The target is serine O-acetyltransferase from Enterocloster clostridioformis: MKFEKVFHKGREHFLKNHKIRSKIYSLFCRMFFHCDIPFKTDIDKSVYFCHDAFGVVINPNARIMGGGGVIQNGVLIGEIDDSHRAPIIKEGAFIGARAIILGPVVVGKNSKIGAGSVVLQDVPDGCTAVGNPARIIYK

The starting design is a 63-residue minibinder: GFSEDDLKDAPQVFVAVSEEPDEDGYVAALLYIDKDGNLIEVNAKTKEEAEAMKEAARKFYEQ

The two are predicted to dock like this:
Amino acid sequence: MKFEKVFHKGREHFLKNHKIRSKIYSLFCRMFFHCDIPFKTDIDKSVYFCHDAFGVVINPNARIMGGGGVIQNGVLIGEIDDSHRAPIIKEGAFIGARAIILGPVVVGKNSKIGAGSVVLQDVPDGCTAVGNPARIIYK
Amino acid sequence: GFSEDDLKDAPQVFVAVSEEPDEDGYVAALLYIDKDGNLIEVNAKTKEEAEAMKEAARKFYEQ
Repeated sequence: MKFEKVFHKGREHFLKNHKIRSKIYSLFCRMFFHCDIPFKTDIDKSVYFCHDAFGVVINPNARIMGGGGVIQNGVLIGEIDDSHRAPIIKEGAFIGARAIILGPVVVGKNSKIGAGSVVLQDVPDGCTAVGNPARIIYK
Repeated sequence: GFSEDDLKDAPQVFVAVSEEPDEDGYVAALLYIDKDGNLIEVNAKTKEEAEAMKEAARKFYEQ
């Protein structure tokens, strides 16, 4: 049994307004997988969560686009200020373990975020971001 | 149908109950993982079924 399968079943219930079932799937994800990822969050079905999303926290306003992206354990995707805008993770991006991505930033297609990095700026397509605060390694 | 025997090998059991039915008429749901690793969803439309689910979960955690 995999996190992605359970999460997207729960999100289906959420989108269909199945309140009891959405609630029990949300509880299951929090208690069994030890993550905090709201079903409101727009996450493509093709996104892979390493270690069944252990320790992952994602803001409900974030968007994680398809194309086989990867999110490793302990990643935090959140807001930084009152704007209520959260990161957009484009297709195929690889988000290393325990990376922190904050604010209204765009993480580009097929980009790579180094483990433990703190990303506070846009990451161009195909580039790598590493460090705290993260710096862009251009290709 | 739901059977308490189906829970014997499950690592955990989850139950949610509501006093008011959903749009589908459901008042409770139960989730567990079977011995093959499949997530099993069971739904209840009556208070009697909901109470049976609550009782099954209670017995599970008293073992």

The site is mostly helical. Target I20, I24, L27, F28, M31 and F32 form a hydrophobic surface, bordered by the more polar H13, N17, H18, R21 and Y25. The binder covers it with three strands and a loop. All structures and binding effects here are computed by a model, not measured. Each variant makes replacements in the binder and is compared with the parent sequence, the best design up to that point.

## Variant 1: E23W, A29L

E23W with A29L underperforms badly in silico. In the parent sequence, loop residue E23 hydrogen-bonds to target N17, and A29, on the second strand, rests against target I24. The variant cannot be placed reliably. Leucine may crowd I24, or tryptophan may spoil the polar contact.

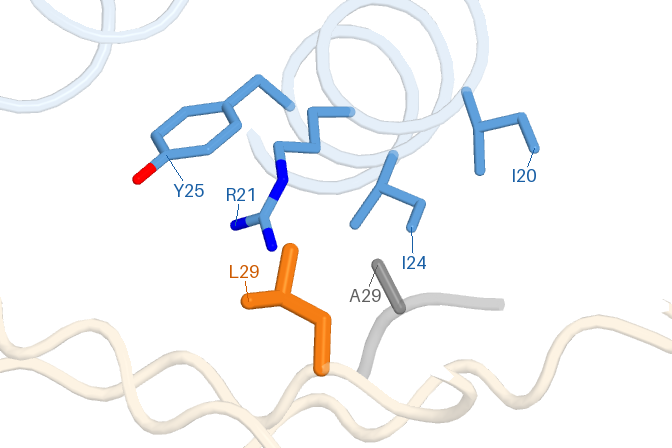
A29L near target I20, R21, I24 and Y25, with the old side chain gray, the new one orange and target residues blue. Here and below, any dashes link polar atoms that lie close in one sampled model; the text counts only contacts that most of the models share.

## Variant 2: A16T, A29E, E41V

The predicted effect of A16T, A29E and E41V is strongly negative, with no dependable binding mode. Both alanines touched target I24, an unlikely partner for polar groups. On the third strand, valine cannot reproduce E41's hydrogen bonds to target H13 and Y25 or its salt bridge with R21. Any of these could be responsible.

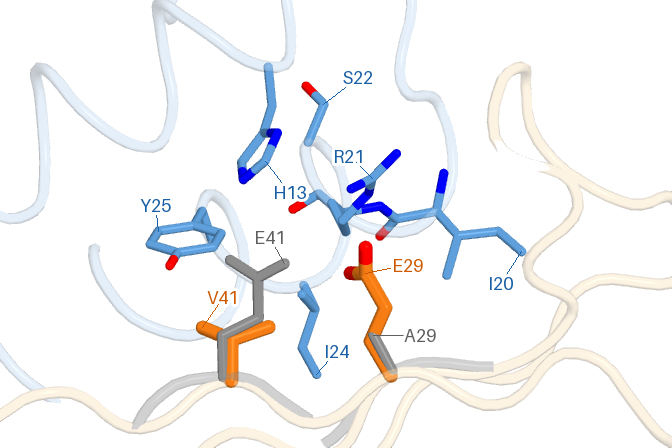
A29E and E41V overlaid on the earlier pose, near target H13, R21, I24 and Y25.

## Variant 3: A16I

A16I outperforms the parent sequence in silico and is carried forward. On the first strand, alanine reached only target I24, while isoleucine also meets K23. Extra nonpolar contact from a strand-friendly residue probably outweighs the loss of binder D24's hydrogen bond to target H18.

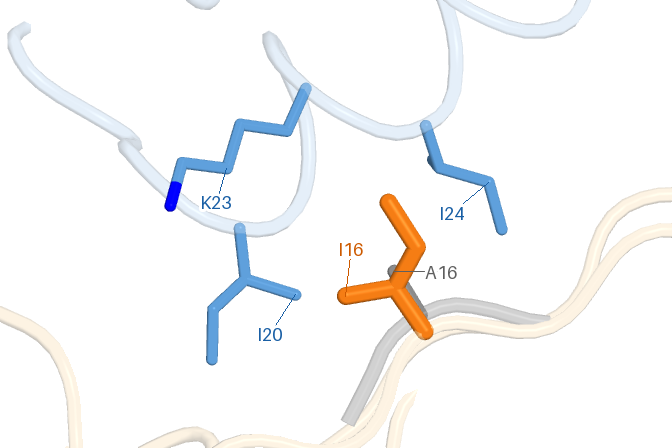
A16I beside target I20, K23 and I24.

## Variant 4: S18P

For S18P, the predicted effect is sharply negative. Proline touches target I20 as serine did, but the binder repositions. Its F14 leaves target I24 and L27 and picks up F32, and its I16 loses K23. Other new contacts do not compensate. Proline, lacking a backbone NH, may distort the first strand.

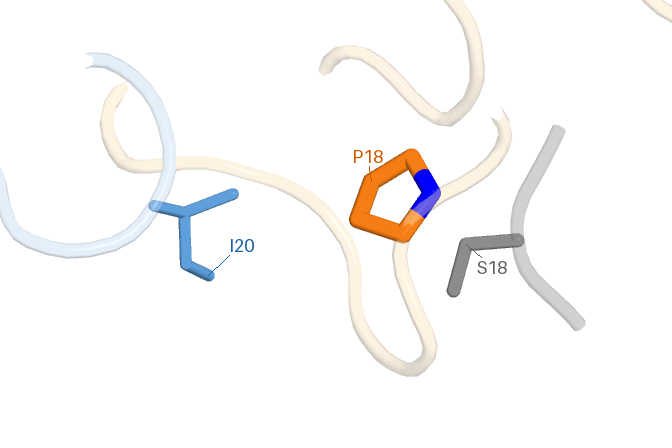
S18P beside target I20, with the old binder overlaid on the new pose.

## Variant 5: I16M, D22E

Together, I16M and D22E underperform in silico. Each longer side chain keeps its contacts and extends them, M16 to target I20 and E22 to target K19. However, binder E23, A29 and N43 lose touch with target N17, I24 and R21, respectively. The added reach seems to cost the surrounding fit.

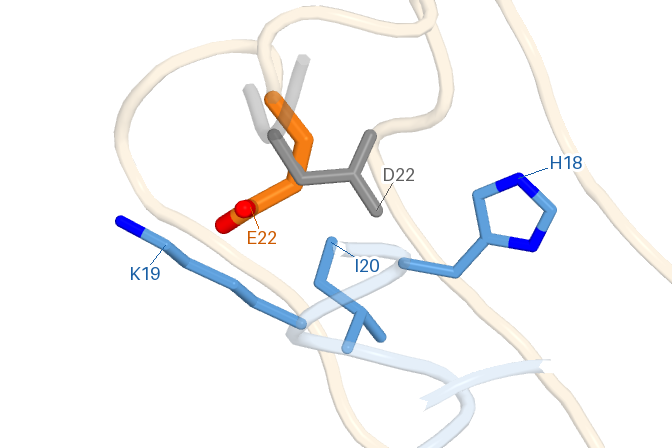
D22E near target H18, K19 and I20.

## Variant 6: E41Y

E41Y has a large negative predicted effect, leaving the binder's placement uncertain. Glutamate hydrogen-bonded to target H13 and Y25 and lay against the positively charged R21. A bulky, neutral ring probably cannot stand in for a carboxylate among these partners.

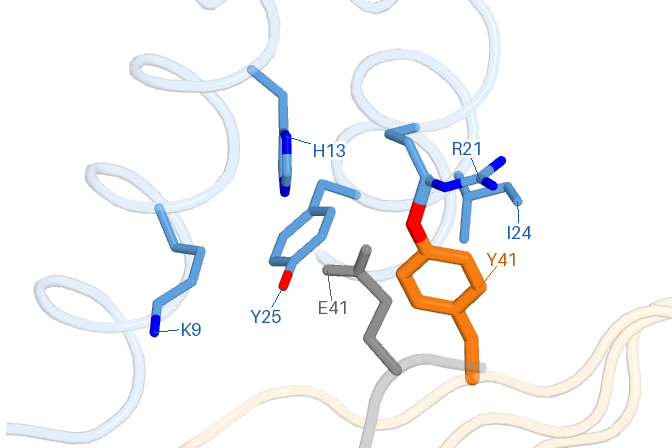
E41Y among target K9, H13, R21, I24 and Y25.

## Variant 7: Q12E, E23N, G37N

Combining Q12E, E23N and G37N underperforms severely in silico, and no trustworthy complex emerges. Binder Q12 only grazed target F32, as G37 did target M1, while E23 hydrogen-bonded to target N17. Asparagine may be too short for that bond, but the other replacements could matter as much.

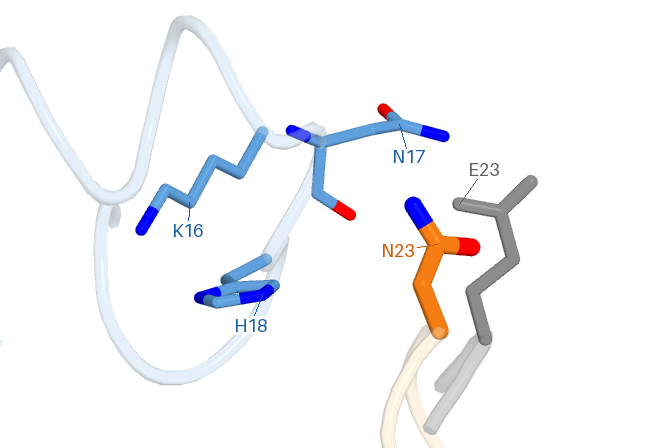
E23N overlaid on the earlier pose, near target K16, N17 and H18.

## Variant 8: D24E

With D24E, the predicted effect is strongly negative. Aspartate in this loop formed a salt bridge with target R21; with glutamate, the model finds no convincing arrangement. Since the charge is unchanged, side-chain length or the loop's shape probably matters.

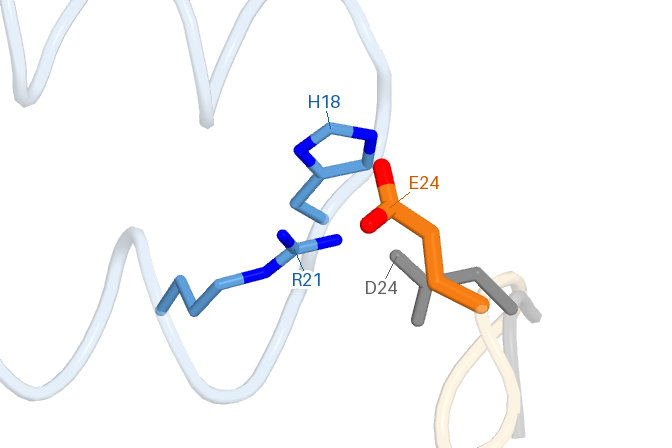
D24E overlaid on the earlier pose, beside target H18 and R21.

## Variant 9: E41W

E41W underperforms by a wide margin in silico and yields no reliable pose. Like tyrosine, tryptophan removes the carboxylate facing target H13, R21 and Y25 and adds bulk, again suggesting that this spot needs the acid.

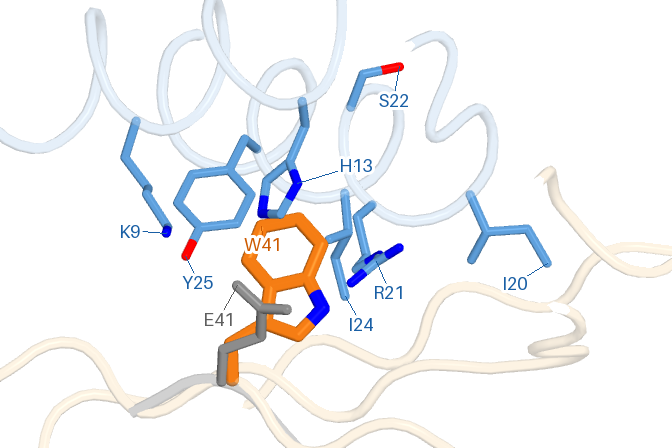
E41W overlaid on the earlier pose, near target H13, R21, I24 and Y25.

## Variant 10: D24S, A29W

The predicted effect of D24S plus A29W is heavily negative, with the complex left ill defined. Serine gives up the salt bridge to target R21, and tryptophan needs far more room against target I24 than alanine did. Either could suffice.

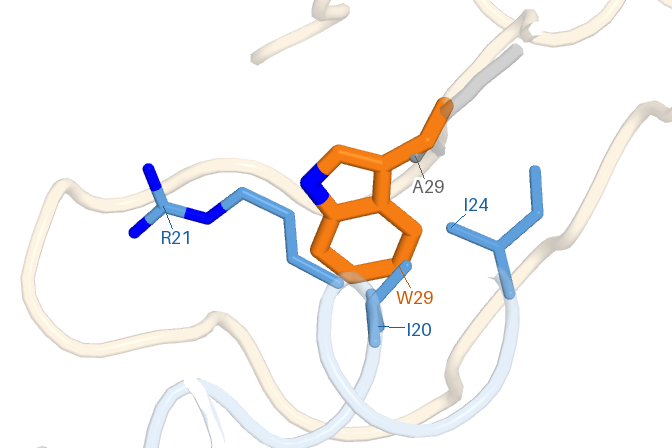
A29W overlaid on the earlier pose, near target I20, R21 and I24.

## Variant 11: I16Y, A29Y, L30M

The variant with I16Y, A29Y and L30M greatly underperforms in silico. Both tyrosines retain target I24, with Y16 trading K23 for L27 and Y29 adding I20, while M30 loses leucine's faint contact with I24. Despite some gains elsewhere, binder E23 releases target N17, and binder I33 and L39 release M1. The rings may prevent the sheet from seating closely.

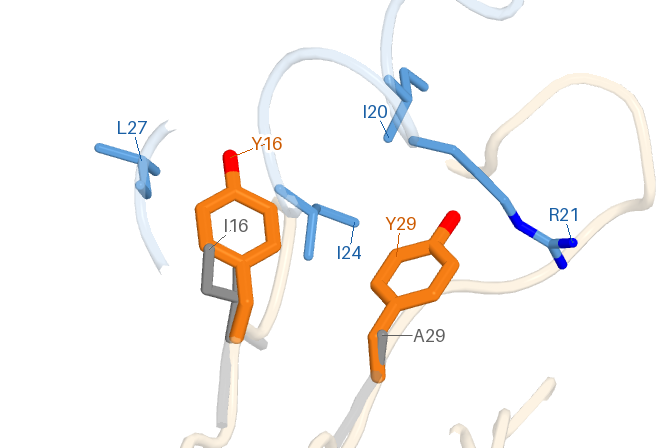
I16Y and A29Y near target I20, R21, I24 and L27, with the old binder overlaid on the new pose.

## Variant 12: P11Q, S18A, A28G

P11Q, S18A and A28G have a positive predicted effect and enter the parent sequence. Position 11 stays clear of the target, A18 touches target I20 as serine did, and position 28 still only brushes it. Binder D24 gains contact with target H18, while E41 loses some with R21. Alanine may suit the nonpolar I20 better, but the contacts do not clearly explain the gain.

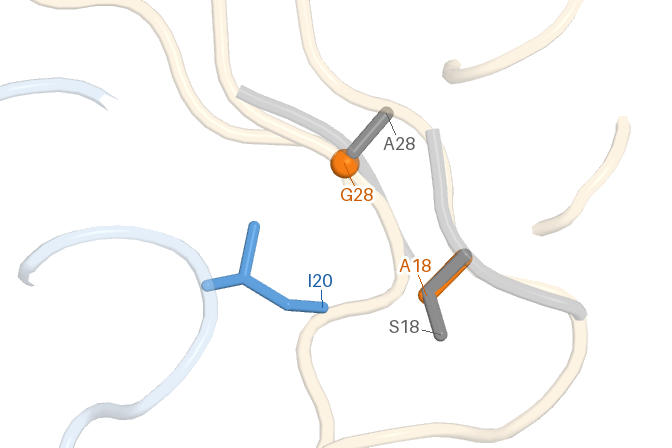
S18A and A28G beside target I20.

## Variant 13: Q12A, I33V

Q12A with I33V outperforms in silico, and both are kept. A12 touches target F32, as glutamine did in the parent sequence, and V33 keeps isoleucine's partners, target M1, F28 and F32. Binder E23 loses a salt bridge to target K19. Smaller nonpolar side chains may fit these rings more comfortably, though the contacts leave the reason open.

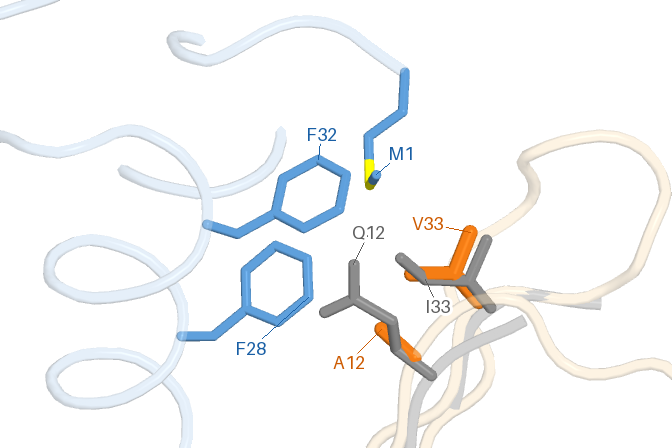
I33V and Q12A against target M1, F28 and F32.

## Variant 14: E20K

The predicted effect of E20K is about neutral, so it is not retained. The loop glutamate only skimmed target I20, and lysine makes no lasting contact. Charge here seems to matter little.

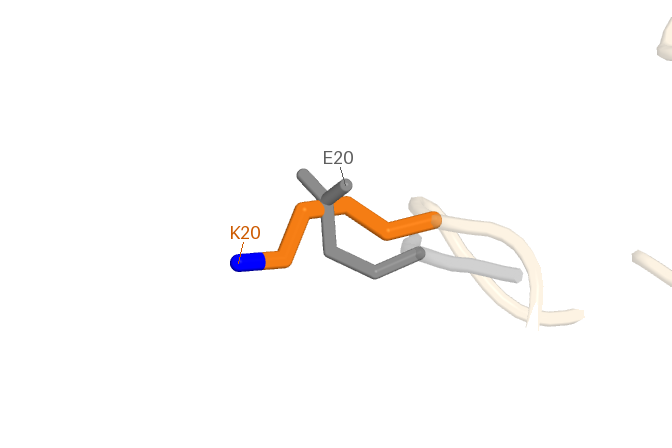
E20K, with no target residue close enough to draw.

## Variant 15: Y26V, E41R

Y26V with E41R underperforms drastically in silico, without a credible pose. Both positions faced target R21. Valine removes the loop's aromatic ring from that arginine, and R41 replaces a salt bridge with a like charge. Repulsion is plausible, though not separable from the loss of Y26.

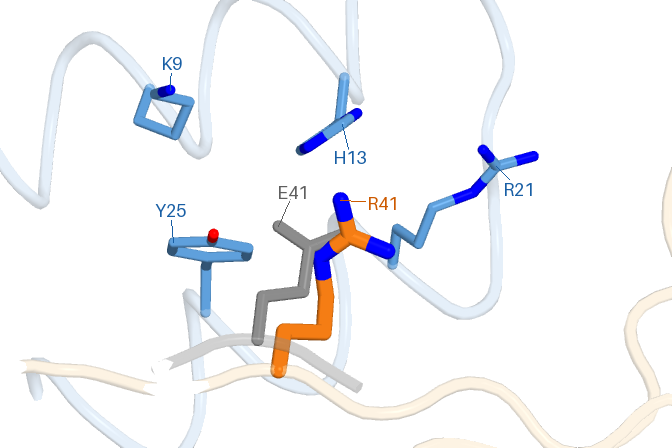
E41R among target K9, H13, R21 and Y25.

## Variant 16: L39I

For L39I, the predicted effect is negative. On the third strand, isoleucine keeps target M1 and F28 but loses V6, and binder V33 loses M1. New contacts elsewhere, including a salt bridge from binder E41 to target K9, do not make up for it. Leucine's branch, farther from the backbone, probably fills this corner better.

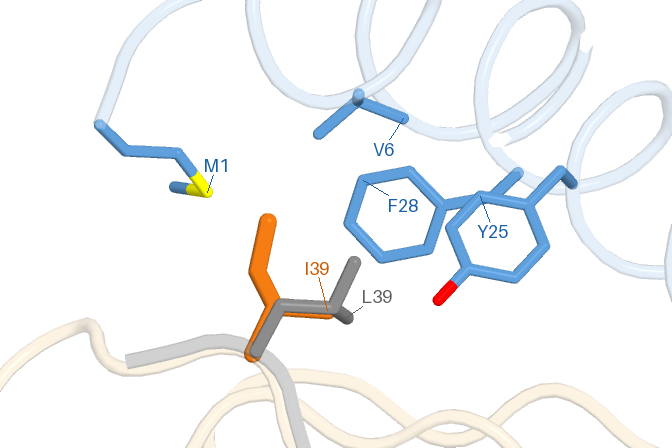
L39I near target M1, V6, Y25 and F28.

## Variant 17: E41Y

On the current parent sequence, E41Y again underperforms markedly in silico. This time a pose is obtained, with tyrosine against target R21 and I24, but without the salt bridge or the hydrogen bonds to H13 and Y25. Binder D22, E23 and A29 also lose interactions with target I20, N17 and I24, respectively. Nonpolar contact apparently cannot replace the polar network.

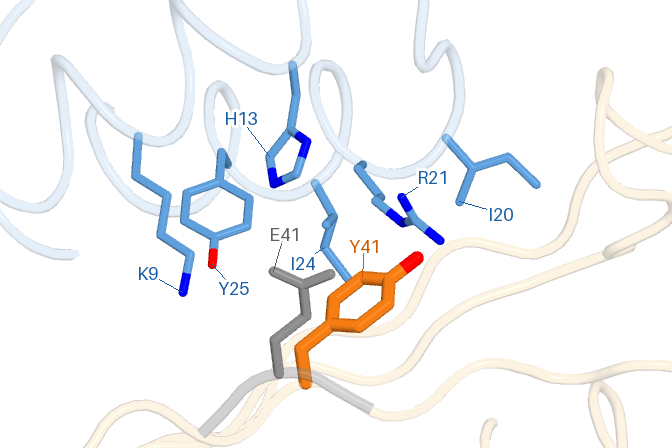
E41Y near target H13, R21, I24 and Y25.

## What this target wants from a binder

The best design is variant 13, which carries P11Q, Q12A, A16I, S18A, A28G and I33V: GFSEDDLKDAQAVFVIVAEEPDEDGYVGALLYVDKDGNLIEVNAKTKEEAEAMKEAARKFYEQ

It far outperforms the starting design in silico, and its interface is predicted with confidence.

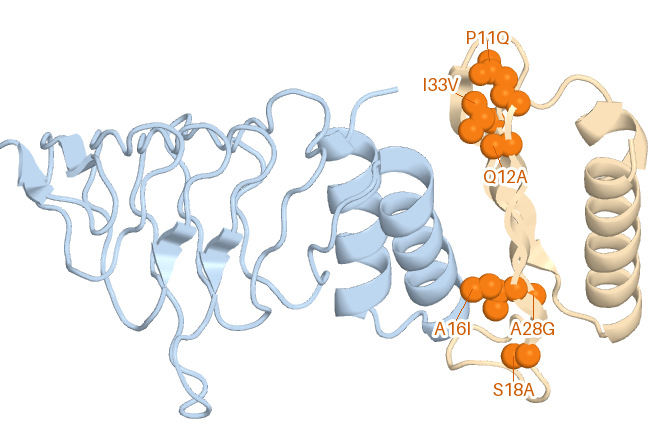
The whole final complex, with the target pale blue, the binder pale orange and side chains that differ from the start as orange spheres.

The predictions favor a close-fitting nonpolar sheet. Binder F14 and L31, never varied, cover target I24 and F28. Isoleucine suits position 16, and leucine suits 39. Small nonpolar residues at 12, 18 and 33 appear favorable, though they arrived in combinations. Alanine is the safest choice at 29, since every larger residue underperforms, albeit always alongside other replacements.

At the polar border, the predictions favor glutamate at 41, bridging target H13, R21 and Y25, and aspartate at 24, also paired with R21. Binder D22 and E23 hydrogen-bond to the target's I20 backbone and N17, and Y26 lies against R21; all seem worth keeping. The model argues against aromatics at 41, a longer acid at 24, proline at 18 and, less directly, bulky side chains opposite target I24.